Biochemist: The target is the protein listed as tRNA-Val4: MLLHIQSIKENKDEYQYNFYRDPLNVLRIKLPDDIKLFADFIEDIATEQELDEYVEDIEKVLNGSCEDFEIQLNAANVFIKKDVTTVENIFRVEGPYENTIETKQFLEMLLIWRKKIPEIF

The starting antibody Fv is: VH: EVQLVQSGAEVKKPGESLKISCKGSGYDLTNLIIAWVRQMPGKGLEWMGMIHVFEGLIRYSPSFQGQVTISADKSITTAYLQWSSLKASDTAMYYCARLNWKNDRGLDYWGQGTLVTVSS VL: DIVMTQTPLSSPVTLGQPASISCRSSQSLDSPFSPPTLSWLQQRPGQPPRLLIYKVSSRFSGVPDRFSGSGAGTDFTLKISRVEAEDVGVYYCMQRKGGVLTFGGGTKVEIK

Backbone model:
């Protein structure tokens, strides 16, 4: 069920996304096919505090304080490098098991999700 | 450090059911993924499937889909491998191993194995 | 599924001499973002397997430096620089690409 349509077009690349509630009334983010696995990771972040900790880690990678960082949530894992971030979900039987996105765009996507966290419940 | 302890050896007859277990203990069990591996007598290793113990996510090897059931009880950090009707060809050593997805270390900790013998 | 083919099937070696084990995958294991998810396991007689090498060339904790791994694409090698009596056993390569785990057929290392 489609609730909102919004685009991440502030950078060179354009990623269209939307929020919706599934039949169990759970808030979801629909992403384009080439980055859709990032939804598996993002949707598991349920608190602003948890999300802010990840944002801090990503900013350390972006500013050079860390070379890389890895975050594993449930079945989705992200590997964050300065230029690109990779998400992997090895329990997906069909379709790609990994996607990539520019790390700055991943950060923007997390900040967009942050605004939706109060609406999860 | 993770330790995996499996249930003891089993001697069964064809047609009987069986459920064997793999209990995880130790440190850092929050993302415990257990793979089941079969080794037939004198043969190599075969991946049967895996389970994320706490999320209940299961993936079967195509060769074993429909042949066995993988399950878990997260309250006791235990994975299970189950047959509804054993065959003589199920005689093998069965290992559980942790899939270390963090740092991509593969199957880094192994249980001691459960020998299953199926004969008349 | 990605098929892993090991050679040789048996490798008898004089104590103190090197051993080399080859593993070939039916598809490239290369990734632009990480080392291939290729590992090596050792199974001593009567024991469960144990991890030796992960991500092609990284030694697992407690593994002696006489064990080394190398390779890329479809071709990978495990080397034992000086075989000791405790190295007797069967060695398996394993890959995890795409969440499907496959093992090589095994290489038996024994002392002649």
């Amino acid at each position: 069920m489609l609730l909102h349509i919004q685009s991440i077009k502030e950078n060179k690349d354009e990623y269209q996304y939307n929020f919706y509630r599934d039949p169990l009334n759970v808030l979801r983010i629909k992403l384009p096919d080439d980055i859709k696995l990032f939804a598996d990771f993002i949707e598991d972040i349920a608190t602003e505090q948890e999300l802010d900790e990840y944002v801090e880690d990503i900013e350390k990678v972006l500013n050079g304080s860390c070379e890389d960082f890895e975050i594993q949530l449930n079945a989705a894992n992200v590997f964050i490098k300065k230029d690109v971030t990779t998400v992997e979900n090895i329990f997906r039987v069909e379709g790609p098991y990994e996607n990539t996105i520019e790390t700055k765009q991943f950060l923007e996507m997390l900040l967009i999700w942050r605004k939706k966290i109060p609406e999860i419940f | 450090e993770v330790q995996l302890v499996q249930s003891g050896a089993e001697v069964k007859k064809p047609g009987e059911s069986l459920k064997i277990s793999c209990k995880g203990s130790g440190y850092d069990l929050t993302n415990l993924i257990i793979a089941w591996v079969r080794q037939m007598p004198g043969k190599g290793l075969e991946w049967m499937g895996m389970i994320h113990v706490f999320e209940g996510l299961i993936r079967y090897s195509p060769s074993f889909q429909g042949q066995v059931t993988i399950s878990a009880d997260k309250s006791i950090t235990t994975a299970y491998l189950q047959w509804s009707s054993l065959k003589a060809s199920d005689t093998a050593m069965y290992y559980c191993a942790r899939l270390n997805w963090k740092n991509d270390r593969g199957l880094d900790y192994w249980g001691q194995g459960t020998l299953v013998t199926v004969s008349s | 599924d990605i098929v892993m083919t090991q050679t040789p099937l048996s490798s008898p070696v004089t104590l103190g001499q090197p051993a080399s084990i080859s593993c070939r995958s039916s598809q490239s294991l290369d990734s632009p973002f990480s080392p291939p998810t290729l590992s090596w396991l050792q199974q001593r007689p009567g024991q469960p397997p144990r991890l030796l090498i992960y991500k092609v060339s990284s030694r697992f904790s407690g593994v002696p430096d006489r064990f080394s791994g190398s390779g890329a694409g479809t071709d990978f090698t495990l080397k034992i620089s000086r075989v000791e009596a405790e190295d007797v056993g069967v060695y398996y390569c394993m890959q995890r690409k795409g969440g499907v785990l496959t093992f090589g057929g095994g290489t038996k290392v024994e002392i002649k």

Structural biologist: Every structure and binding effect we discuss is computed rather than measured.

Biochemist: Numbering each chain sequentially, heavy-chain Ile51 in CDR-H2 grazes target Phe91. Does I51Y weaken the interaction?

Structural biologist: No, the predicted interaction is essentially unaffected, and the start remains the running best. Tyrosine makes no lasting target contact, so this position probably contributes little.

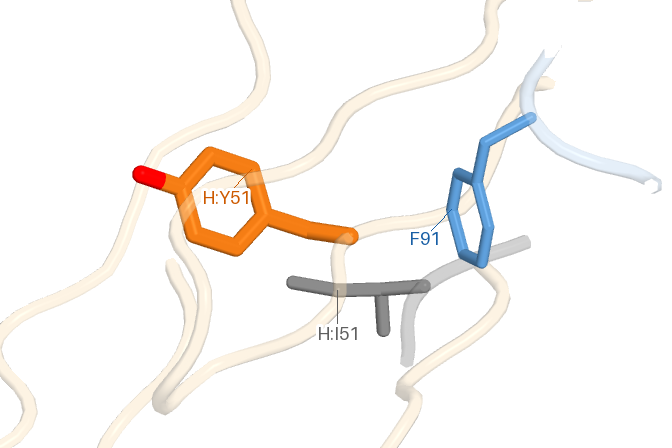
Heavy-chain I51Y near target Phe91, with the old side chain gray, the new one orange and target residues blue. These views use one predicted model apiece and draw its polar contacts as dashes; the text goes by what most predictions agree on, which may be fewer bonds.

Biochemist: Heavy-chain Trp101 in CDR-H3 lies against target Gln72, Ala75, Ala76, Asn77, Glu88 and Ile90, hydrogen-bonding to Glu88. Is W101Y a gain, a loss or neutral?

Structural biologist: Neutral, as modelled. Tyrosine gives up the alanines but keeps the other neighbours and bonds to the Glu88 backbone, suggesting that the indole is dispensable.

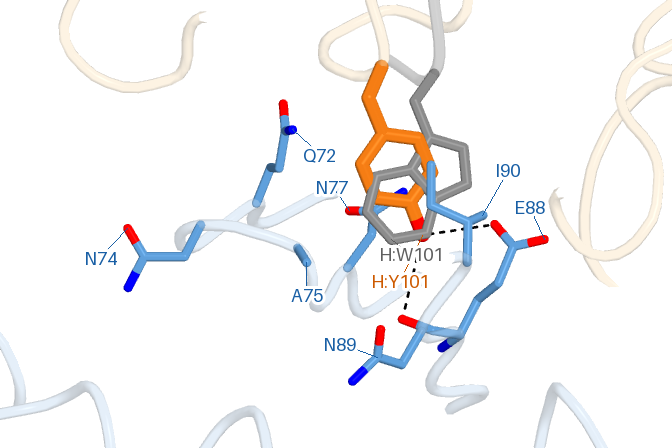
Heavy-chain W101Y with target Gln72, Asn77, Glu88 and Ile90.

Biochemist: Light-chain Ser31 in CDR-L1 just reaches target Glu98. Would S31Y make the complex more or less stable?

Structural biologist: Less stable, by prediction. The tyrosine cannot be placed reliably, so contacts don't explain the loss.

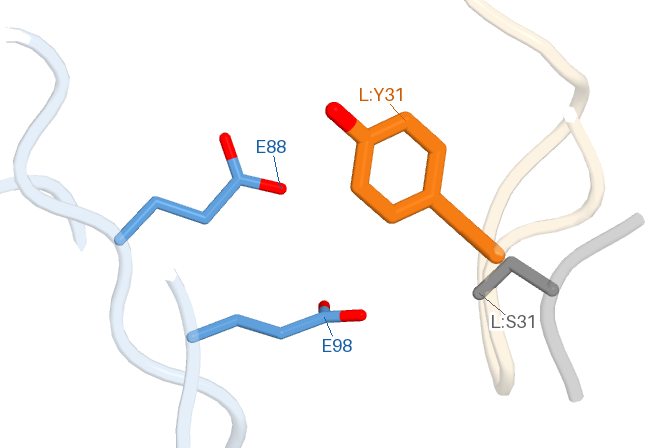
Light-chain S31Y with target Glu88 and Glu98.

Biochemist: Nearby, light-chain Phe33 brushes target Thr86. What does F33S do to the strength of the complex?

Structural biologist: Nothing notable is predicted. Serine hydrogen-bonds to Thr86, perhaps making up for what little the ring provides.

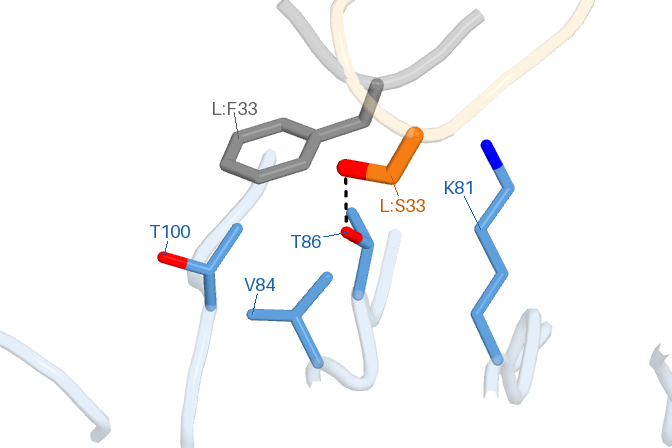
Light-chain F33S with target Lys81, Val84 and Thr86.

Biochemist: Heavy-chain Lys102 in CDR-H3 skims target Glu70 and Gln72. Does K102N push affinity up or down?

Structural biologist: Neither, the predictions suggest, so the start is still the running best. Asparagine skims those residues and target Asn77, probably too lightly to matter.

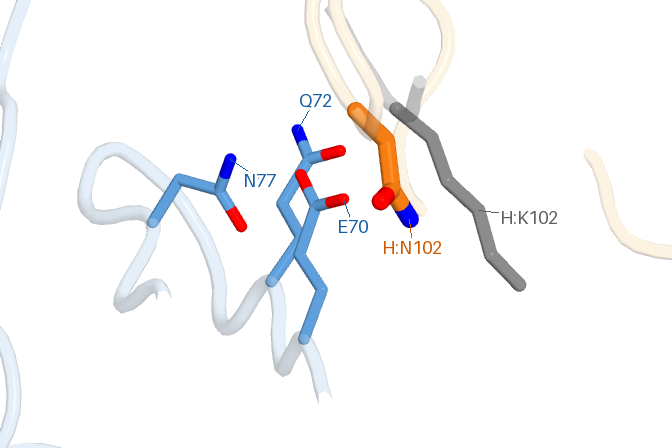
Heavy-chain K102N with target Glu70, Gln72 and Asn77.

Biochemist: In light-chain CDR-L1, Phe33 has only its faint contact with target Thr86, and Thr37 has no regular partner. Does F33V/T37R weaken the interaction?

Structural biologist: No, the predicted interaction tightens, making this the running best. Val33 rests against target Phe79, Lys81 and Thr86, with a backbone hydrogen bond to Lys81. Arg37 forms a salt bridge with target Glu88, and heavy-chain Lys102 settles against target Glu70. Both fit and charge pairing could help, but this design cannot separate them.

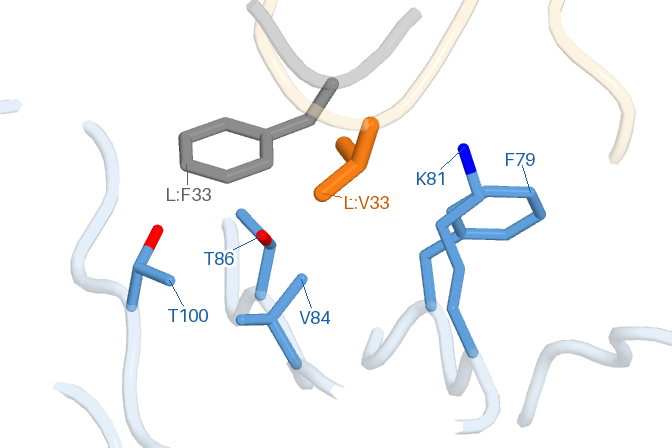
Light-chain F33V with target Phe79, Lys81 and Thr86.

Biochemist: Heavy-chain Trp101 now hydrogen-bonds to target Gln72 and covers Ala75 through Asn77 and Glu88 through Ile90. How would you label W101L: gain, loss or neutral?

Structural biologist: A predicted gain, and it is carried forward. Leucine touches only target Gln72 and Ile90, and heavy-chain Lys102 loses its packing against target Glu70. A smaller hydrophobic group may fit more easily, though the contacts alone don't explain the improvement.

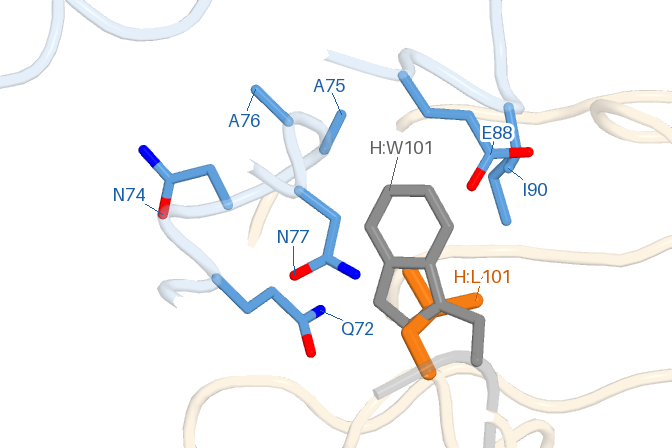
Heavy-chain W101L with target Gln72, Asn77, Glu88 and Ile90.

Biochemist: Light-chain Ser34 in CDR-L1 has no consistent target contact. With S34G, would the complex be more or less stable?

Structural biologist: More stable in the model, so S34G joins the running best. Glycine only grazes target Lys81; its backbone freedom may let the loop sit more comfortably.

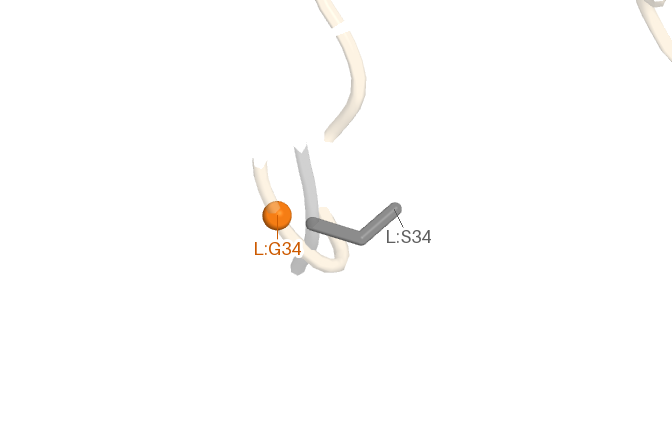
Light-chain S34G, with no target residue close enough to draw.

Biochemist: Heavy-chain Arg59 in CDR-H2 hydrogen-bonds to the backbone of target Ile90 and Arg92 and leans on Phe91 and Val93. Heavy-chain Leu101 meets target Ile90. What does R59Q/L101K do to the complex?

Structural biologist: It is predicted to weaken it greatly. Gln59 keeps the hydrogen bonds but loses the packing, while Lys101 still meets Ile90 and bonds to target Asn77. Heavy-chain Glu55 gains a bond to target Asn74, and heavy-chain Asn31 leaves target Gln72. Lost packing or a charge beside hydrophobic Ile90 could be responsible; neither substitution is isolated.

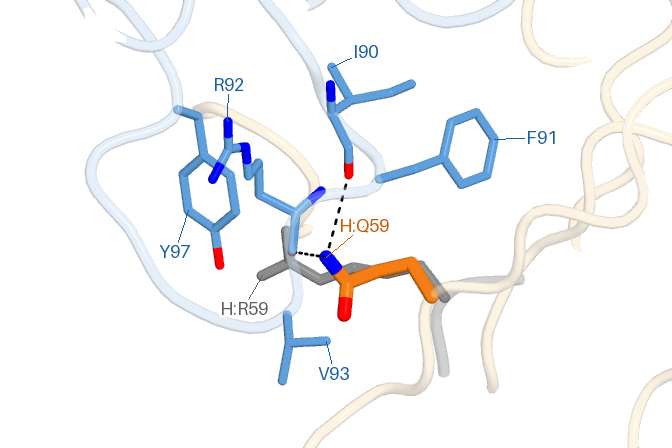
Heavy-chain R59Q with target Ile90, Phe91, Arg92 and Val93.

Biochemist: Heavy-chain His52 in CDR-H2 sits against target Phe91. In your view, does H52R move affinity up or down?

Structural biologist: Sharply down, by prediction. Arginine keeps Phe91 and bonds to the backbone of target Leu73, while heavy-chain Arg59 trades target Val93 for packing and a hydrogen bond with Tyr97. A long, charged side chain may disturb the fit around Phe91.

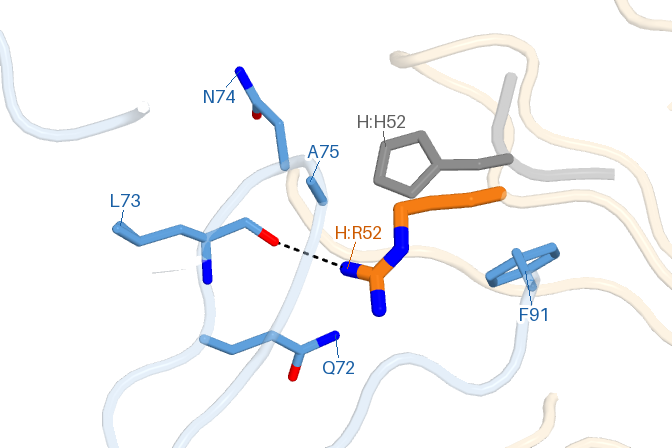
Heavy-chain H52R with target Leu73, Asn74 and Phe91.

Biochemist: Light-chain Arg37 has its salt bridge to target Glu88. Does R37S weaken the interaction?

Structural biologist: Yes, the modelled interaction weakens. Serine has no stable target contact, and light-chain Val33 loses its backbone bond to target Lys81. This suggests that the arginine contributes in its own right, perhaps also by steadying the loop.

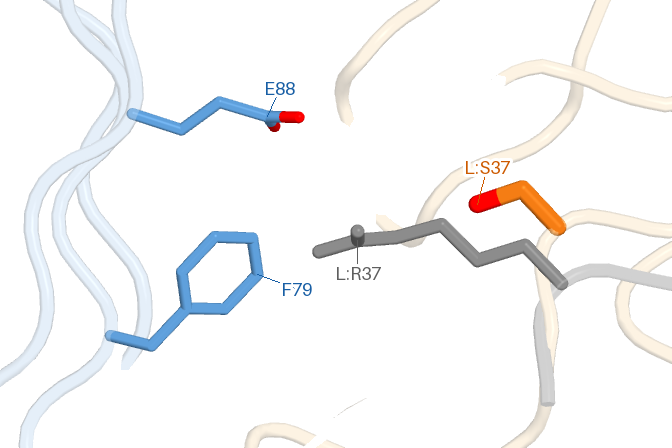
Light-chain R37S with target Phe79 and Glu88.

Biochemist: Heavy-chain Asp104 in CDR-H3 brushes target Phe79, while light-chain Val33 contacts target Phe79 and Thr86 and bonds to Lys81. Is heavy-chain D104F/light-chain V33T a gain, a loss or neutral?

Structural biologist: A computed loss. Phe104 finds no lasting partner. Thr33 keeps Thr86 but exchanges Phe79 and Lys81 for target Thr100 and a hydrogen bond to Glu98, and heavy-chain Lys102 regains target Glu70. The altered light-chain contacts may be the cost, but either substitution could be responsible.

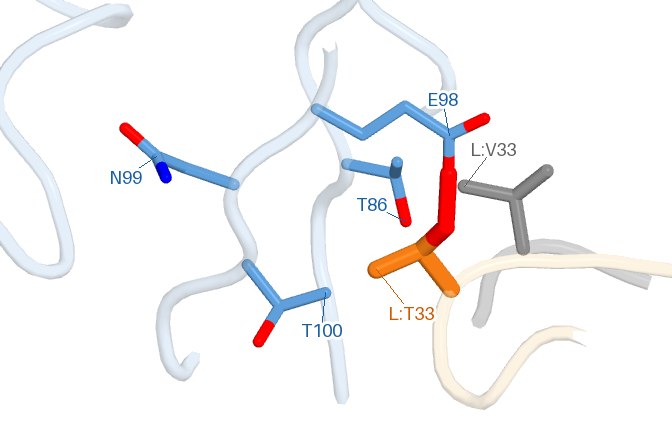
Light-chain V33T with target Thr86, Glu98 and Thr100, the old binder laid onto the new pose.

Biochemist: Light-chain Gly98 in CDR-L3 lightly touches target Glu88, Ile90 and Tyr97. If G98L goes in, is the complex more or less stable?

Structural biologist: Far less stable, as predicted. Leucine does lie against Tyr97, so I suspect the loop needs glycine's small size or flexibility.

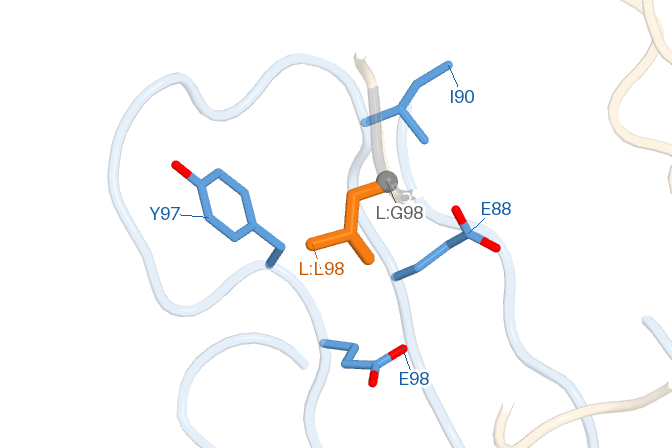
Light-chain G98L with target Glu88, Ile90 and Tyr97.

Biochemist: Light-chain Pro32 in CDR-L1 rests on target Glu98, and its backbone bonds to target Lys81. How does P32R affect the strength of the complex?

Structural biologist: Hardly at all in the model, so proline stays. Arginine loses the Glu98 contact but retains the backbone bond, which may matter more.

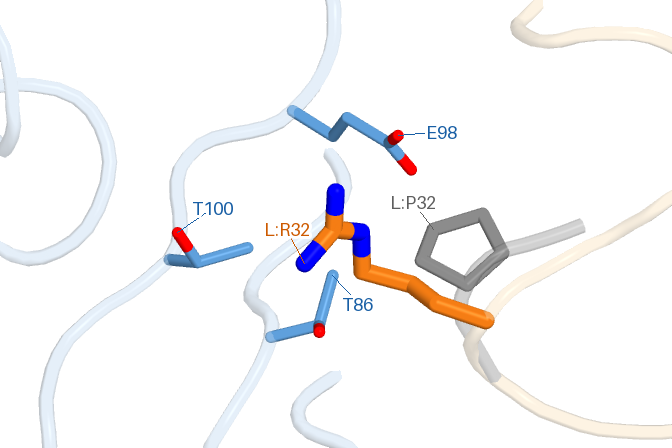
Light-chain P32R with target Thr86, Glu98 and Thr100.

Biochemist: Light-chain P32H/G99Y replaces that same proline and a CDR-L3 glycine that skims target Ile90. Do you expect affinity to go up or down?

Structural biologist: Predicted affinity falls steeply. His32 keeps the Lys81 bond and adds one to target Glu98. Tyr99 presses against target Ile90 and Tyr97, while heavy-chain Met50 loses contact with Ile90. Crowding by tyrosine is plausible, though the pair leaves the cause uncertain.

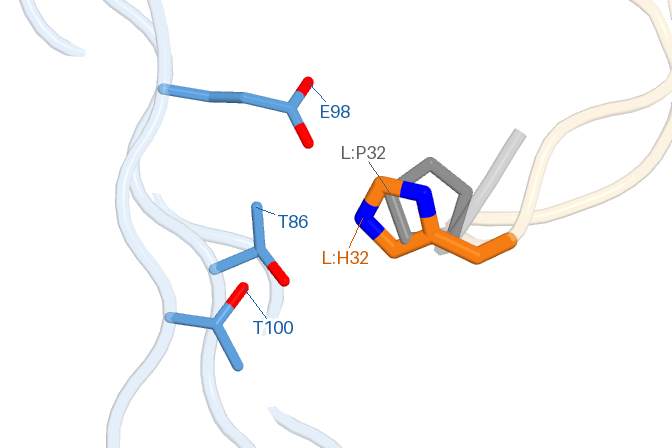
Light-chain P32H with target Thr86, Glu98 and Thr100.

Biochemist: Light-chain Val33 lies against target Phe79 and Thr86, its backbone bonded to Lys81. Does V33I weaken the interaction?

Structural biologist: No, computed binding is essentially unchanged, and valine stays. Isoleucine makes the same contacts, probably because it is similarly branched and hydrophobic.

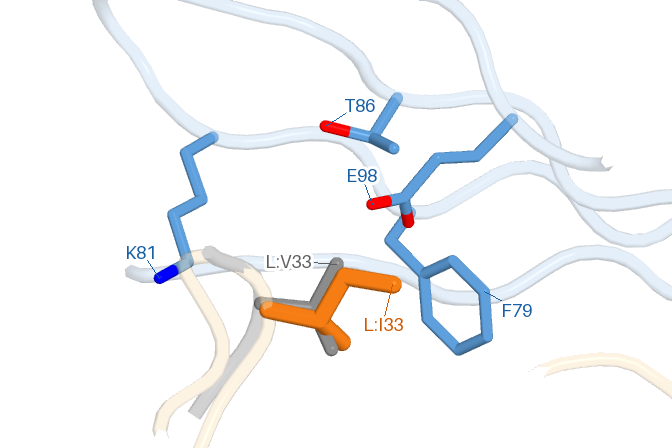
Light-chain V33I with target Phe79, Lys81 and Thr86.

Biochemist: From that same valine and its contacts, would you call light-chain V33W a gain, a loss or neutral?

Structural biologist: Neutral, by prediction. Tryptophan spreads over target Asn77 through Phe79 and Thr86 through Glu88 and hydrogen-bonds to Glu98, but loses the Lys81 bond. These changes may cancel out.

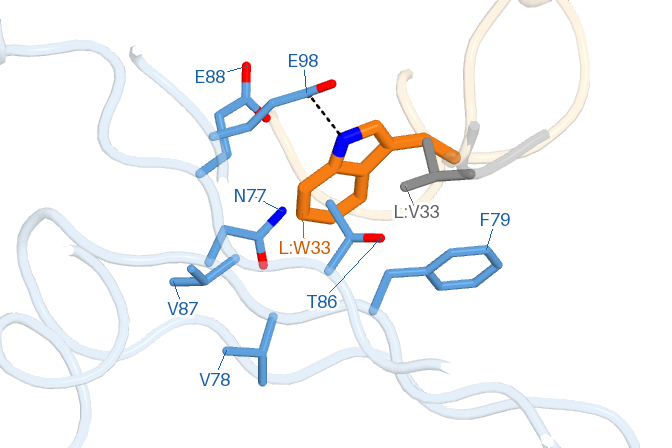
Light-chain V33W with target Asn77, Phe79, Thr86, Glu88 and Glu98.

Biochemist: Which design is best overall?

Structural biologist: The one with heavy-chain W101L and light-chain F33V/S34G/T37R. It is predicted to bind far better than the start, with moderate confidence in the modelled interface.

Its sequence is: VH: EVQLVQSGAEVKKPGESLKISCKGSGYDLTNLIIAWVRQMPGKGLEWMGMIHVFEGLIRYSPSFQGQVTISADKSITTAYLQWSSLKASDTAMYYCARLNLKNDRGLDYWGQGTLVTVSS VL: DIVMTQTPLSSPVTLGQPASISCRSSQSLDSPVGPPRLSWLQQRPGQPPRLLIYKVSSRFSGVPDRFSGSGAGTDFTLKISRVEAEDVGVYYCMQRKGGVLTFGGGTKVEIK

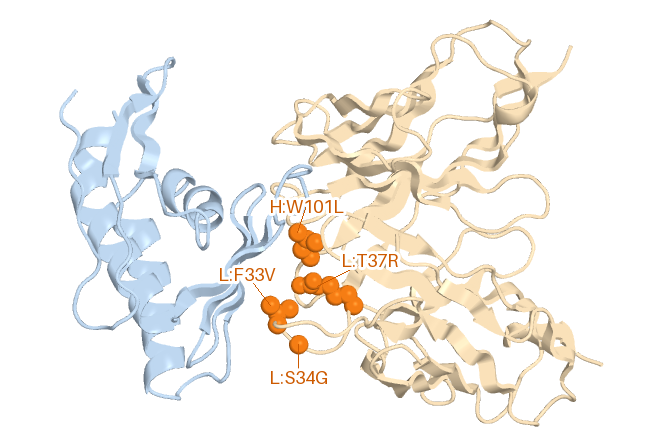
The whole final complex, with the target pale blue, the binder pale orange and side chains that differ from the start as orange spheres.

Biochemist: So what does this target want from a binder?

Structural biologist: The predictions favor close packing around hydrophobic target Ile90 and Phe91. Heavy-chain Ile33, Met50, His52 and Leu57 surround Phe91, while heavy-chain Arg59 adds packing and hydrogen bonds to the target backbone. Beside Ile90, leucine is preferred to tryptophan at heavy-chain 101.

From the light chain, they favor positive charge facing target Glu88, supplied by Arg37 and Arg96, and glycine at 34. Light-chain 33 suits a hydrophobic residue against target Phe79 and Thr86, with valine, isoleucine and tryptophan faring alike.

They argue against arginine at heavy-chain 52, tyrosine at light-chain 31, leucine at light-chain 98 and giving up light-chain Arg37. Heavy-chain R59Q/L101K, light-chain P32H/G99Y and heavy-chain D104F/light-chain V33T are disfavored as pairs. Extra contacts alone do not ensure better predicted binding.